The target was an Asp23/Gls24 family envelope stress response protein.

Target sequence: MSAKVTNQYGNIEIDNQVIAQVVYRAAMESYGLVGLAYKSKGIVELLKGENATKGVRVEEVEEDAIAIELYVIIQYGTNISTVANNIIDRVKYVVEKMTGVRVTRIDINVQGIRVK

Starting nanobody, numbered sequentially along the chain: QVQLVESGGGLVQAGGSLRLSCAASGRTSSINVTGWFRQAPGKEREIVGAIFSSGHVTYYADSVRGRVTISRDYAQNTVYLQMNSLKPEDTAVYYCAAITSDDVRDLDDEGMYDYWGQGTQVTVSS

Backbone model:
């Protein structure tokens, strides 16, 4: 699936996997985020490297608009509200700036809180 | 002052579905998180899941992950717990609870929740 941006030079199609990479990189800049997670066969796994985008779901809402779901592990001892809001703000800003695609909704699914 | 009232409990057969409601009243704008807890006979009360007031942040306990969904209706100040693929082990009294503190560091700690409903019974028959 892909999102499409029309500008004065024509149409640009952006693959959802590319958008997921942008989302992952932007999210990881947020303090208090340990990482993205993926649940497979009832086991939650902290995602690393090339698998990190499995913790990102991108849904096409309109031709030029998307919704994003993030599956996250939060650092113990942080304010979850602050961490989540910072992730949302940064991801929305970076995705819209880098791709031109509108982000209509970002949902954060907390998969766990990392205990030291 | 916040008041929480659960509804929608009852008897359901294994494999069935049920939607619980948590209606909030009073100073509902002070609610930052609404959580669902349950207490089975002879067991300690445990978190089922939680939703932040924005509706954008959720948490689910491992024991129910994939089978429950928490959602919110802003117009009615109501939070829902949709439970699917119910098992006899899900038999419990279900409580909704609210966190009004703006410093939310833990979602499964009962001590974080300032207000509690009276509970609603869910019974899953085999």
């Amino acid at each position: 699936m892909s999102a499409k941006v029309t500008n004065q030079y024509g149409n640009i199609e952006i693959d959802n996997q590319v958008i997921a990479q942008v989302v992952y990189r932007a999210a990881m800049e947020s303090y208090g985020l340990v990482g993205l997670a993926y649940k497979s066969k009832g086991i939650v796994e902290l995602l690393k490297g090339e698998n990190a985008t499995k913790g990102v779901r991108v849904e096409e809402v309109e031709e030029d608009a998307i919704a994003i779901e993030l599956y996250v592990i939060i650092q113990y001892g942080t304010n979850i509200s602050t961490v989540a809001n910072n992730i949302i703000d940064r991801v929305k800003y970076v995705v819209e700036k880098m791709t031109g695609v509108r982000v209509t909704r970002i949902d954060i699914n907390v998969q766990g809180i990392r205990v030291k | 002052q916040v008041q929480l009232v659960e509804s929608g409990g009852g008897l359901v057969q294994a494999g069935g579905s049920l939607r619980l409601s948590c209606a909030a009243s009073g100073r509902t704008s002070s609610i930052n998180v609404t959580g669902w807890f349950r207490q089975a006979p002879g067991k300690e009360r445990e978190i089922v899941g939680a939703i932040f007031s924005s509706g954008h942040v959720t948490y689910y306990a491992d024991s129910v992950r994939g089978r429950v969904t928490i959602s919110r209706d802003y117009a009615q100040n109501t939070v829902y717990l949709q439970m699917n693929s119910l098992k006899p082990e899900d038999t419990a009294v279900y409580y909704c609870a609210a966190i009004t503190s703006d410093d939310v560091r833990d979602l499964d700690d009962e001590g974080m929740y300032d207000y509690w409903g009276q509970g609603t019974q869910v019974t899953v028959s085999s």

All structures and effects were computed rather than measured, with each outcome drawn from a comparison of predicted interfaces.

## Trial 1: R105K

R105K, in the binder's CDR3, had a negative predicted effect. The arginine had hydrogen-bonded to the backbone of target loop residue G77, whereas lysine only rested against it. Binder G55 and H56 also lost their hydrogen bonds to the target's own R105. Positive charge alone therefore seemed insufficient, and the starting design remained the template.

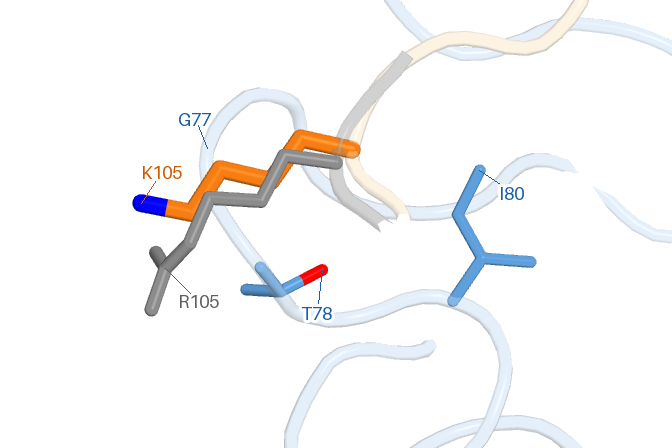
R105K near target G77, T78 and I80, with the old side chain gray, the new one orange and target residues blue. Only one of the repeated predictions is pictured each time, with dashes for its possible hydrogen bonds; some don't hold up in repeat predictions, and the text doesn't count them.

## Trial 2: H56W

With H56W in CDR2, the modelled interface deteriorated sharply. The histidine had hydrogen-bonded to target strand residues R105 and D107, and its backbone had paired with I108. The variant could not be placed reliably, so its contacts were unknown. Tryptophan may have been too bulky for this polar site, and it was discarded.

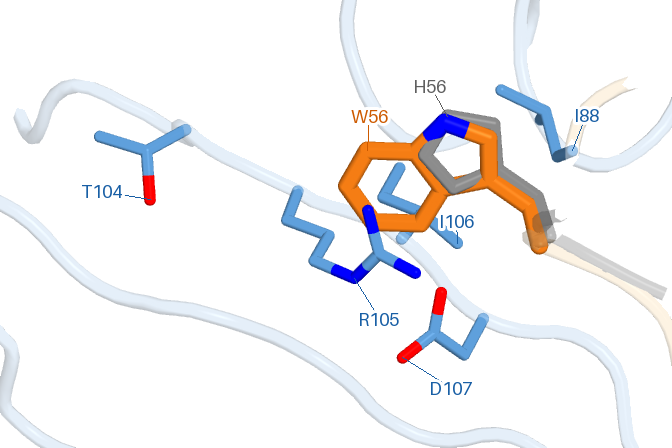
H56W overlaid on the template's pose, near target I88, R105 and D107.

## Trial 3: H56N+R105L

H56N+R105L was expected to hurt considerably and was dropped. No dependable complex emerged. Asparagine may have been too short to reproduce the histidine's bonds to the target strand, and leucine had no side-chain donor for target G77, but the two effects could not be separated.

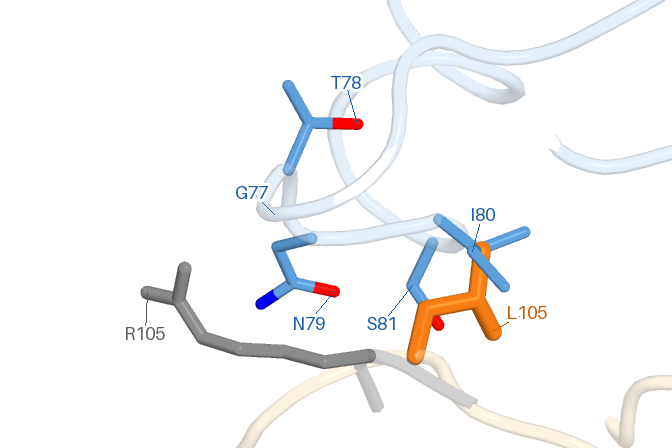
R105L overlaid on the template's pose, beside target G77, T78 and N79.

## Trial 4: R105L+L107F

The predicted effect of R105L+L107F, both in CDR3, was strongly negative, and the binder's position again became uncertain. Besides removing the donor to target G77, the pair put a larger ring where leucine had lain against target helix residue I80. Either change could have disturbed the loop, and neither was kept.

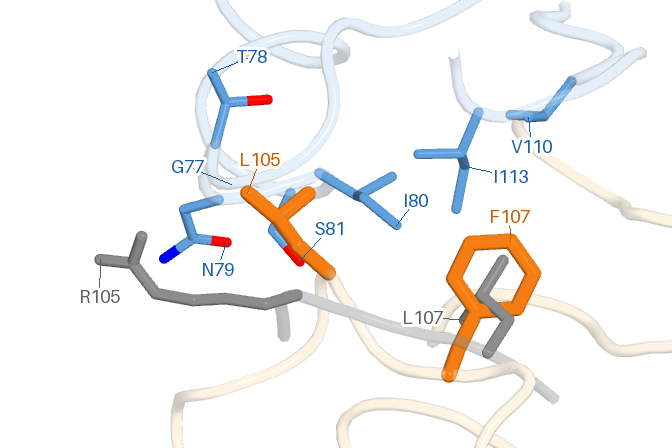
R105L+L107F overlaid on the template's pose, near target G77, T78 and I80.

## Trial 5: D108R

D108R improved the modelled interface and entered the template. This CDR3 aspartate had made no persistent contact with the target, and the arginine merely grazed target I113. So little contact did not explain the gain, although reversing a charge in an acidic loop might have influenced its conformation.

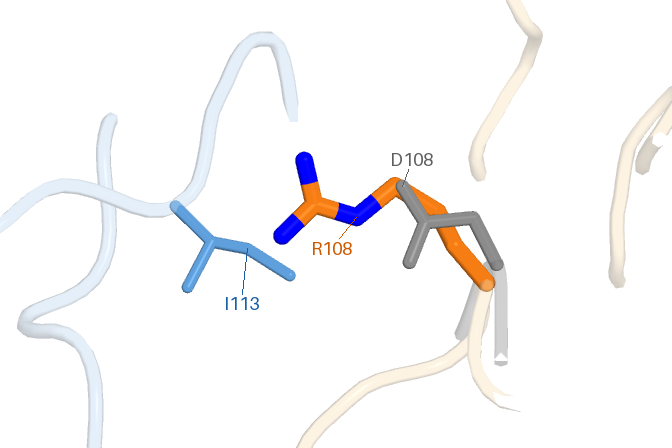
D108R near target I113.

## Trial 6: H56R+T58R

H56R+T58R, in CDR2, was expected to help, and both mutations were carried forward. The backbone pairing survived, joining binder position 56 to target I108 and position 58 to I108 and V110. However, the histidine's hydrogen bonds to target R105 and D107 disappeared, as did the threonine's to N109, and both arginines lay near the like-charged target R105. These contacts did not account for the improvement. Attraction to the acidic target D107 was one possibility, but neither mutation could be credited individually.

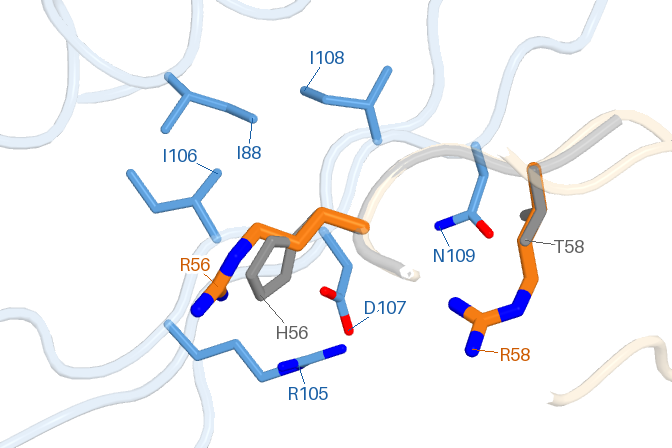
H56R+T58R beside target R105, D107, I108 and N109.

## Trial 7: F52A+Y59N+R108G

F52A+Y59N+R108G caused a large deterioration in the modelled interface, leaving no trustworthy binding arrangement. In the template, binder F52 had covered target helix residues I80 and S81, Y59 had leaned on V110, and R108 had brushed Y76 and I113. Losing two aromatic CDR2 side chains at once plausibly removed too much nonpolar surface, though the glycine may also have loosened CDR3. The template was unchanged.

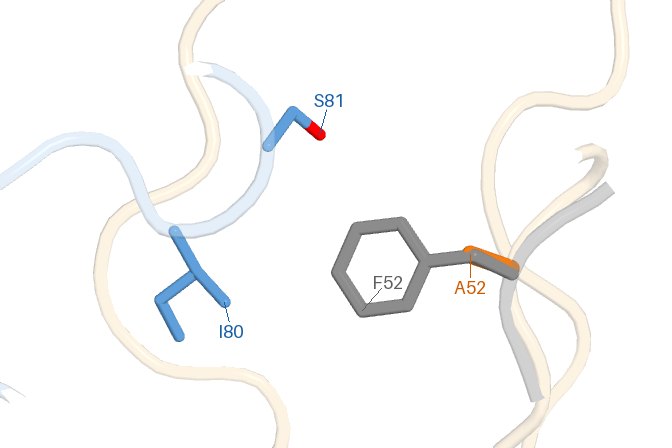
F52A overlaid on the template's pose, facing target I80 and S81.

## Trial 8: G55I+V57A

For G55I+V57A in CDR2, the predicted effect was negative. Isoleucine reached target S81 but lacked the glycine's backbone hydrogen bond to target R105. Alanine kept the valine's contact with target I108 while losing A84, presumably underfilling the space between helix and strand. A new contact between binder R56 and target D107 evidently did not compensate, and the pair was set aside.

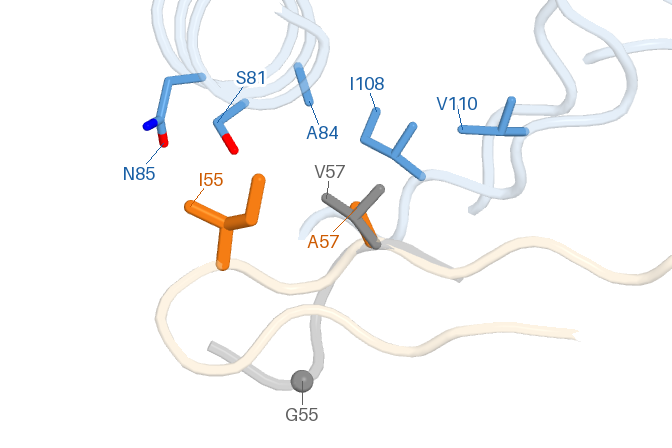
G55I+V57A near target S81, A84 and I108.

## Trial 9: F52G+G55S+D103R

F52G+G55S+D103R was expected to hurt badly and was not retained. The variant had no credible placement on the target. It removed the ring covering target I80 and S81, altered the glycine bonded to target R105, and reversed a CDR3 charge at the edge of target N79. Loss of the ring was a plausible cause, but it was not isolated.

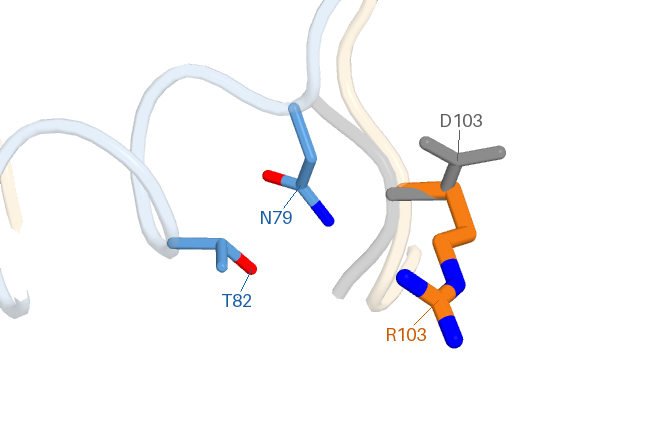
D103R overlaid on the template's pose, near target N79 and T82.

## Trial 10: V57I

V57I left the modelled interface about as good as before, so the template kept its valine. The larger side chain maintained contact with target A84 and I108 and extended to S81. Binder R58 gained a salt bridge to target D107, while a hydrogen bond from binder D103 to target N79 replaced one from the V104 backbone. The site apparently accommodated an extra carbon without net benefit.

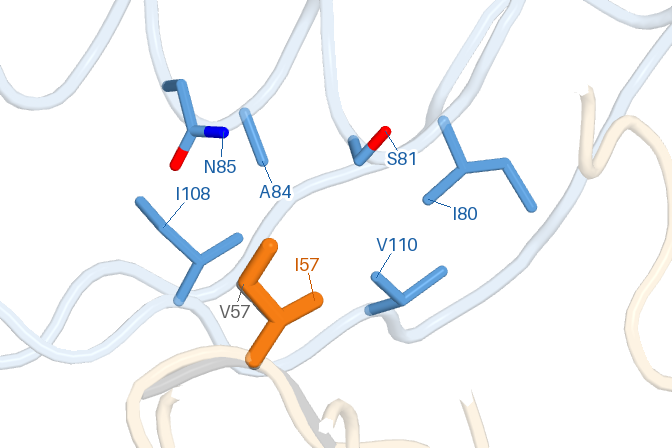
V57I among target S81, A84 and I108.

## Trial 11: R56Y+Y59Q

With R56Y+Y59Q, the predicted effect was severely negative, and no reliable complex was obtained. The pair placed a bulky aromatic residue beside target R105, as H56W had, and substituted a polar amide for the ring against target V110. Either might have disrupted the pairing of CDR2 with the target strand, and both were discarded.

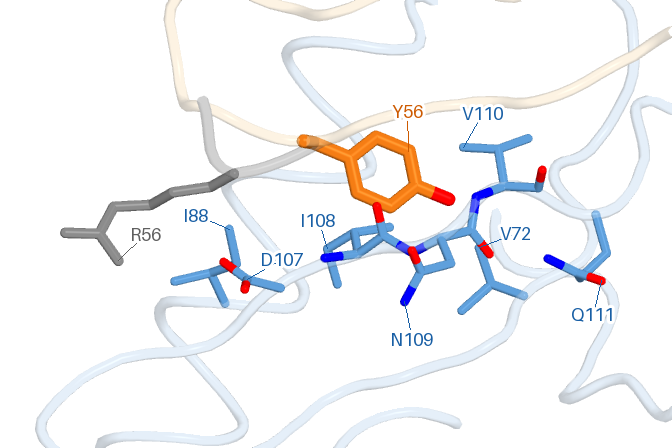
R56Y overlaid on the template's pose, near target I88, D107 and I108.

## Trial 12: V57I+Y59L+D106E

Under V57I+Y59L+D106E the modelled interface improved, and all three mutations joined the template. Binder I57 again reached target S81, and the hydrogen bond to target N79 again passed from binder V104 to D103. Leucine preserved the contact with target V110, a natural partner for an aliphatic side chain, while E106 in CDR3 only skimmed target I80 and I113. Because V57I alone had been neutral, the gain probably involved Y59L, D106E or an interplay among the three.

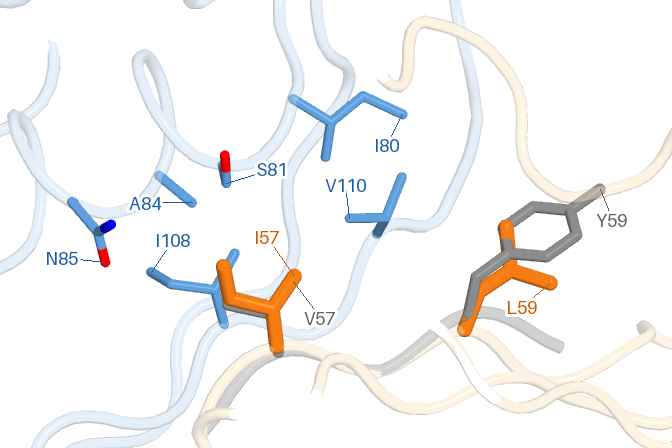
V57I+Y59L near target S81, A84, I108 and V110.

## Trial 13: G55L+I57V+D103S

G55L+I57V+D103S was expected to hurt, and the template stood. Leucine met target S81 and N85 but gave up the backbone hydrogen bond to target R105. Valine touched only target I108, binder F52 lost S81, and serine lacked the aspartate's hydrogen bond to N79. Binder R56 gained a salt bridge to target D107, which apparently could not offset these losses.

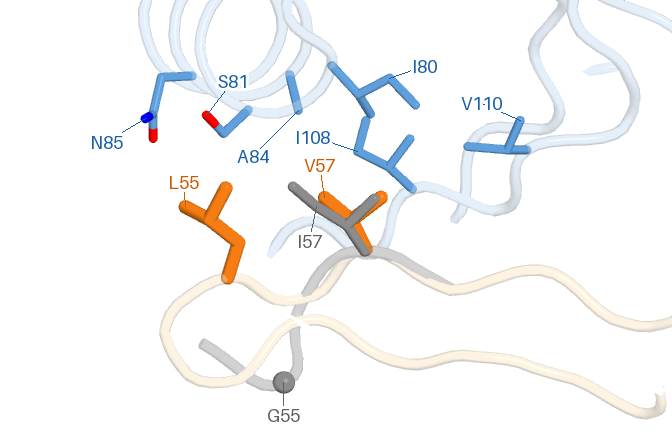
G55L+I57V near target S81, A84, N85 and I108.

## Trial 14: E106S+R108M

The CDR3 pair E106S+R108M had a negative predicted effect and was rejected. Serine stayed at the fringe of target I80 and I113, much like glutamate, while methionine lost the arginine's faint contact with I113. Such small differences offered little explanation, although the two charges may have helped to organize the loop.

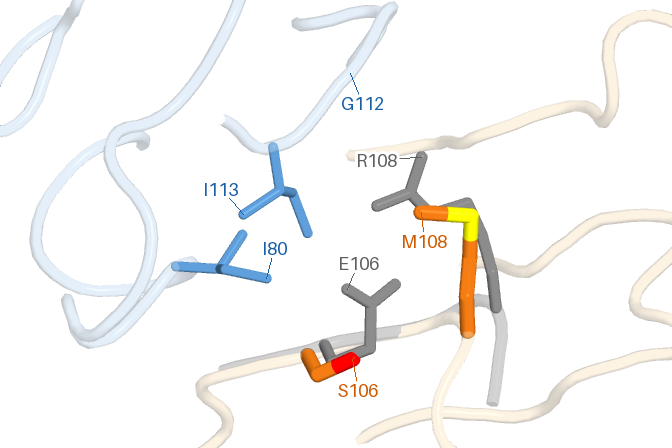
E106S+R108M near target I80, G112 and I113.

## Trial 15: V104T

V104T, in CDR3, made the modelled interface deteriorate markedly. Threonine formed hydrogen bonds to target N79 and the S81 backbone, but the valine's backbone bond to I80 disappeared. Binder D103 also lost its bond to N79, binder R105 its bond to G77, and I57 its contact with S81. Although the side chains were similar in size, the hydroxyl seemed to draw the loop into a poorer register, and valine was kept.

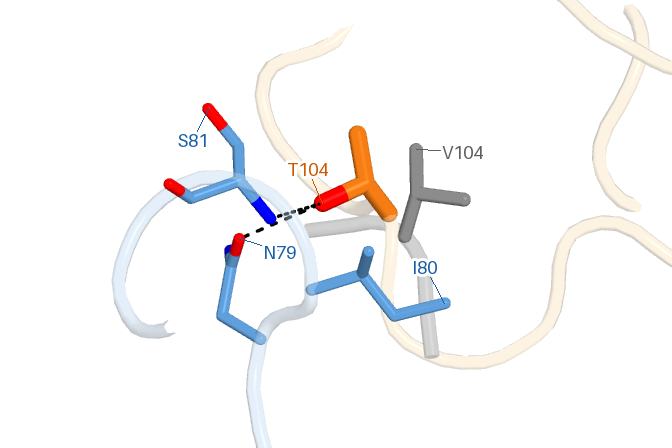
V104T beside target N79, I80 and S81.

## Trial 16: D103L+L107T

D103L+L107T was expected to hurt substantially and was not adopted. Leucine at 103 lay against target N79 without the aspartate's hydrogen bond, and threonine at 107 no longer held contact with target I80. Binder D102 lost its backbone bond to N79, and binder R105 its contact with T78. Each new side chain appeared mismatched in polarity to its partner, though their shares of the loss were unknown.

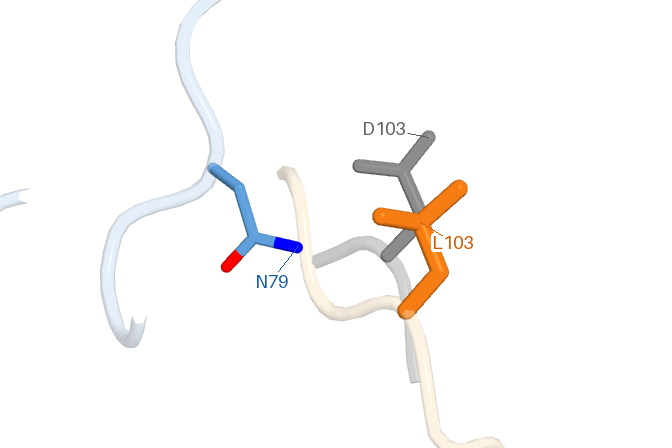
D103L beside target N79.

## Trial 17: G55N+D103P

The predicted effect of G55N+D103P was strongly negative, so neither was carried forward. Asparagine lost the glycine's backbone bond to target R105 and only brushed D107. Proline touched target N79, but both binder D103 and D102 lost their hydrogen bonds to it, possibly because the ring constrained the CDR3 backbone.

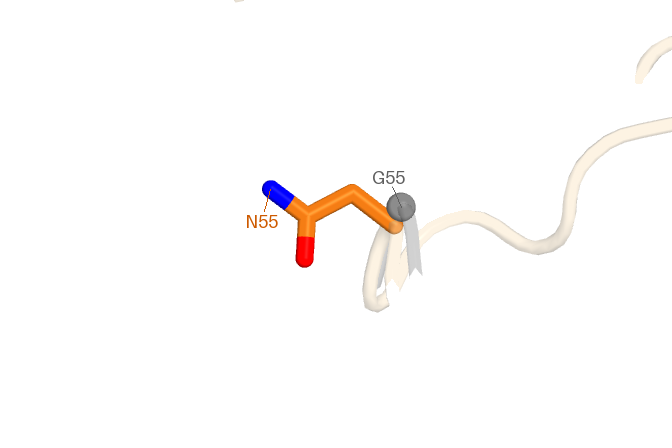
G55N, with no target residue close enough to be drawn.

## The final design and the target's preferences

The best design came from trial 12 and carried H56R+V57I+T58R+Y59L+D106E+D108R. Its interface was confidently modelled and was predicted to be far better than the starting one.

Final sequence: QVQLVESGGGLVQAGGSLRLSCAASGRTSSINVTGWFRQAPGKEREIVGAIFSSGRIRLYADSVRGRVTISRDYAQNTVYLQMNSLKPEDTAVYYCAAITSDDVRELRDEGMYDYWGQGTQVTVSS

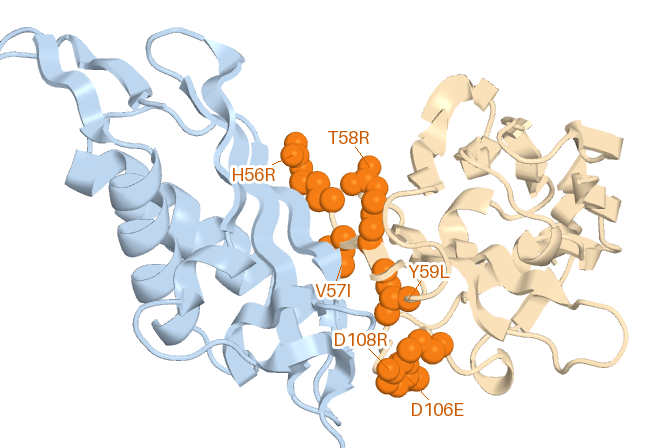
The final complex, with the target pale blue, the binder pale orange and side chains differing from the start as orange spheres.

The predictions favored a CDR2 whose backbone paired with target I108 and V110 through binder positions 56 and 58. Arginines there were favored as a pair despite the nearby target R105. In the final model, R56 touched target I88 and R58 formed a salt bridge with D107. Tryptophan at 56 was strongly disfavored, as were combinations containing asparagine or tyrosine there. Every variant that replaced binder G55 fared worse, although that position was never changed alone.

Nonpolar side chains were preferred around this pairing: binder F52 over target I80 and S81, valine or isoleucine at 57 between A84 and I108, leucine or tyrosine at 59 against V110, and L107 against I80. Combinations that made these residues much smaller or more polar all lost ground. Framework residues D62 and R65 added hydrogen bonds to target K39 and Q111, respectively, but were not tested.

In CDR3, the predictions favored preserving the hydrogen bonds from binder R105 to target G77, from D102 and D103 to N79, and from the V104 backbone to I80. Even the conservative R105K and V104T were disfavored, the latter despite forming new hydrogen bonds. At the periphery, the preferred design had glutamate at 106 and arginine at 108, for reasons that direct contacts did not reveal.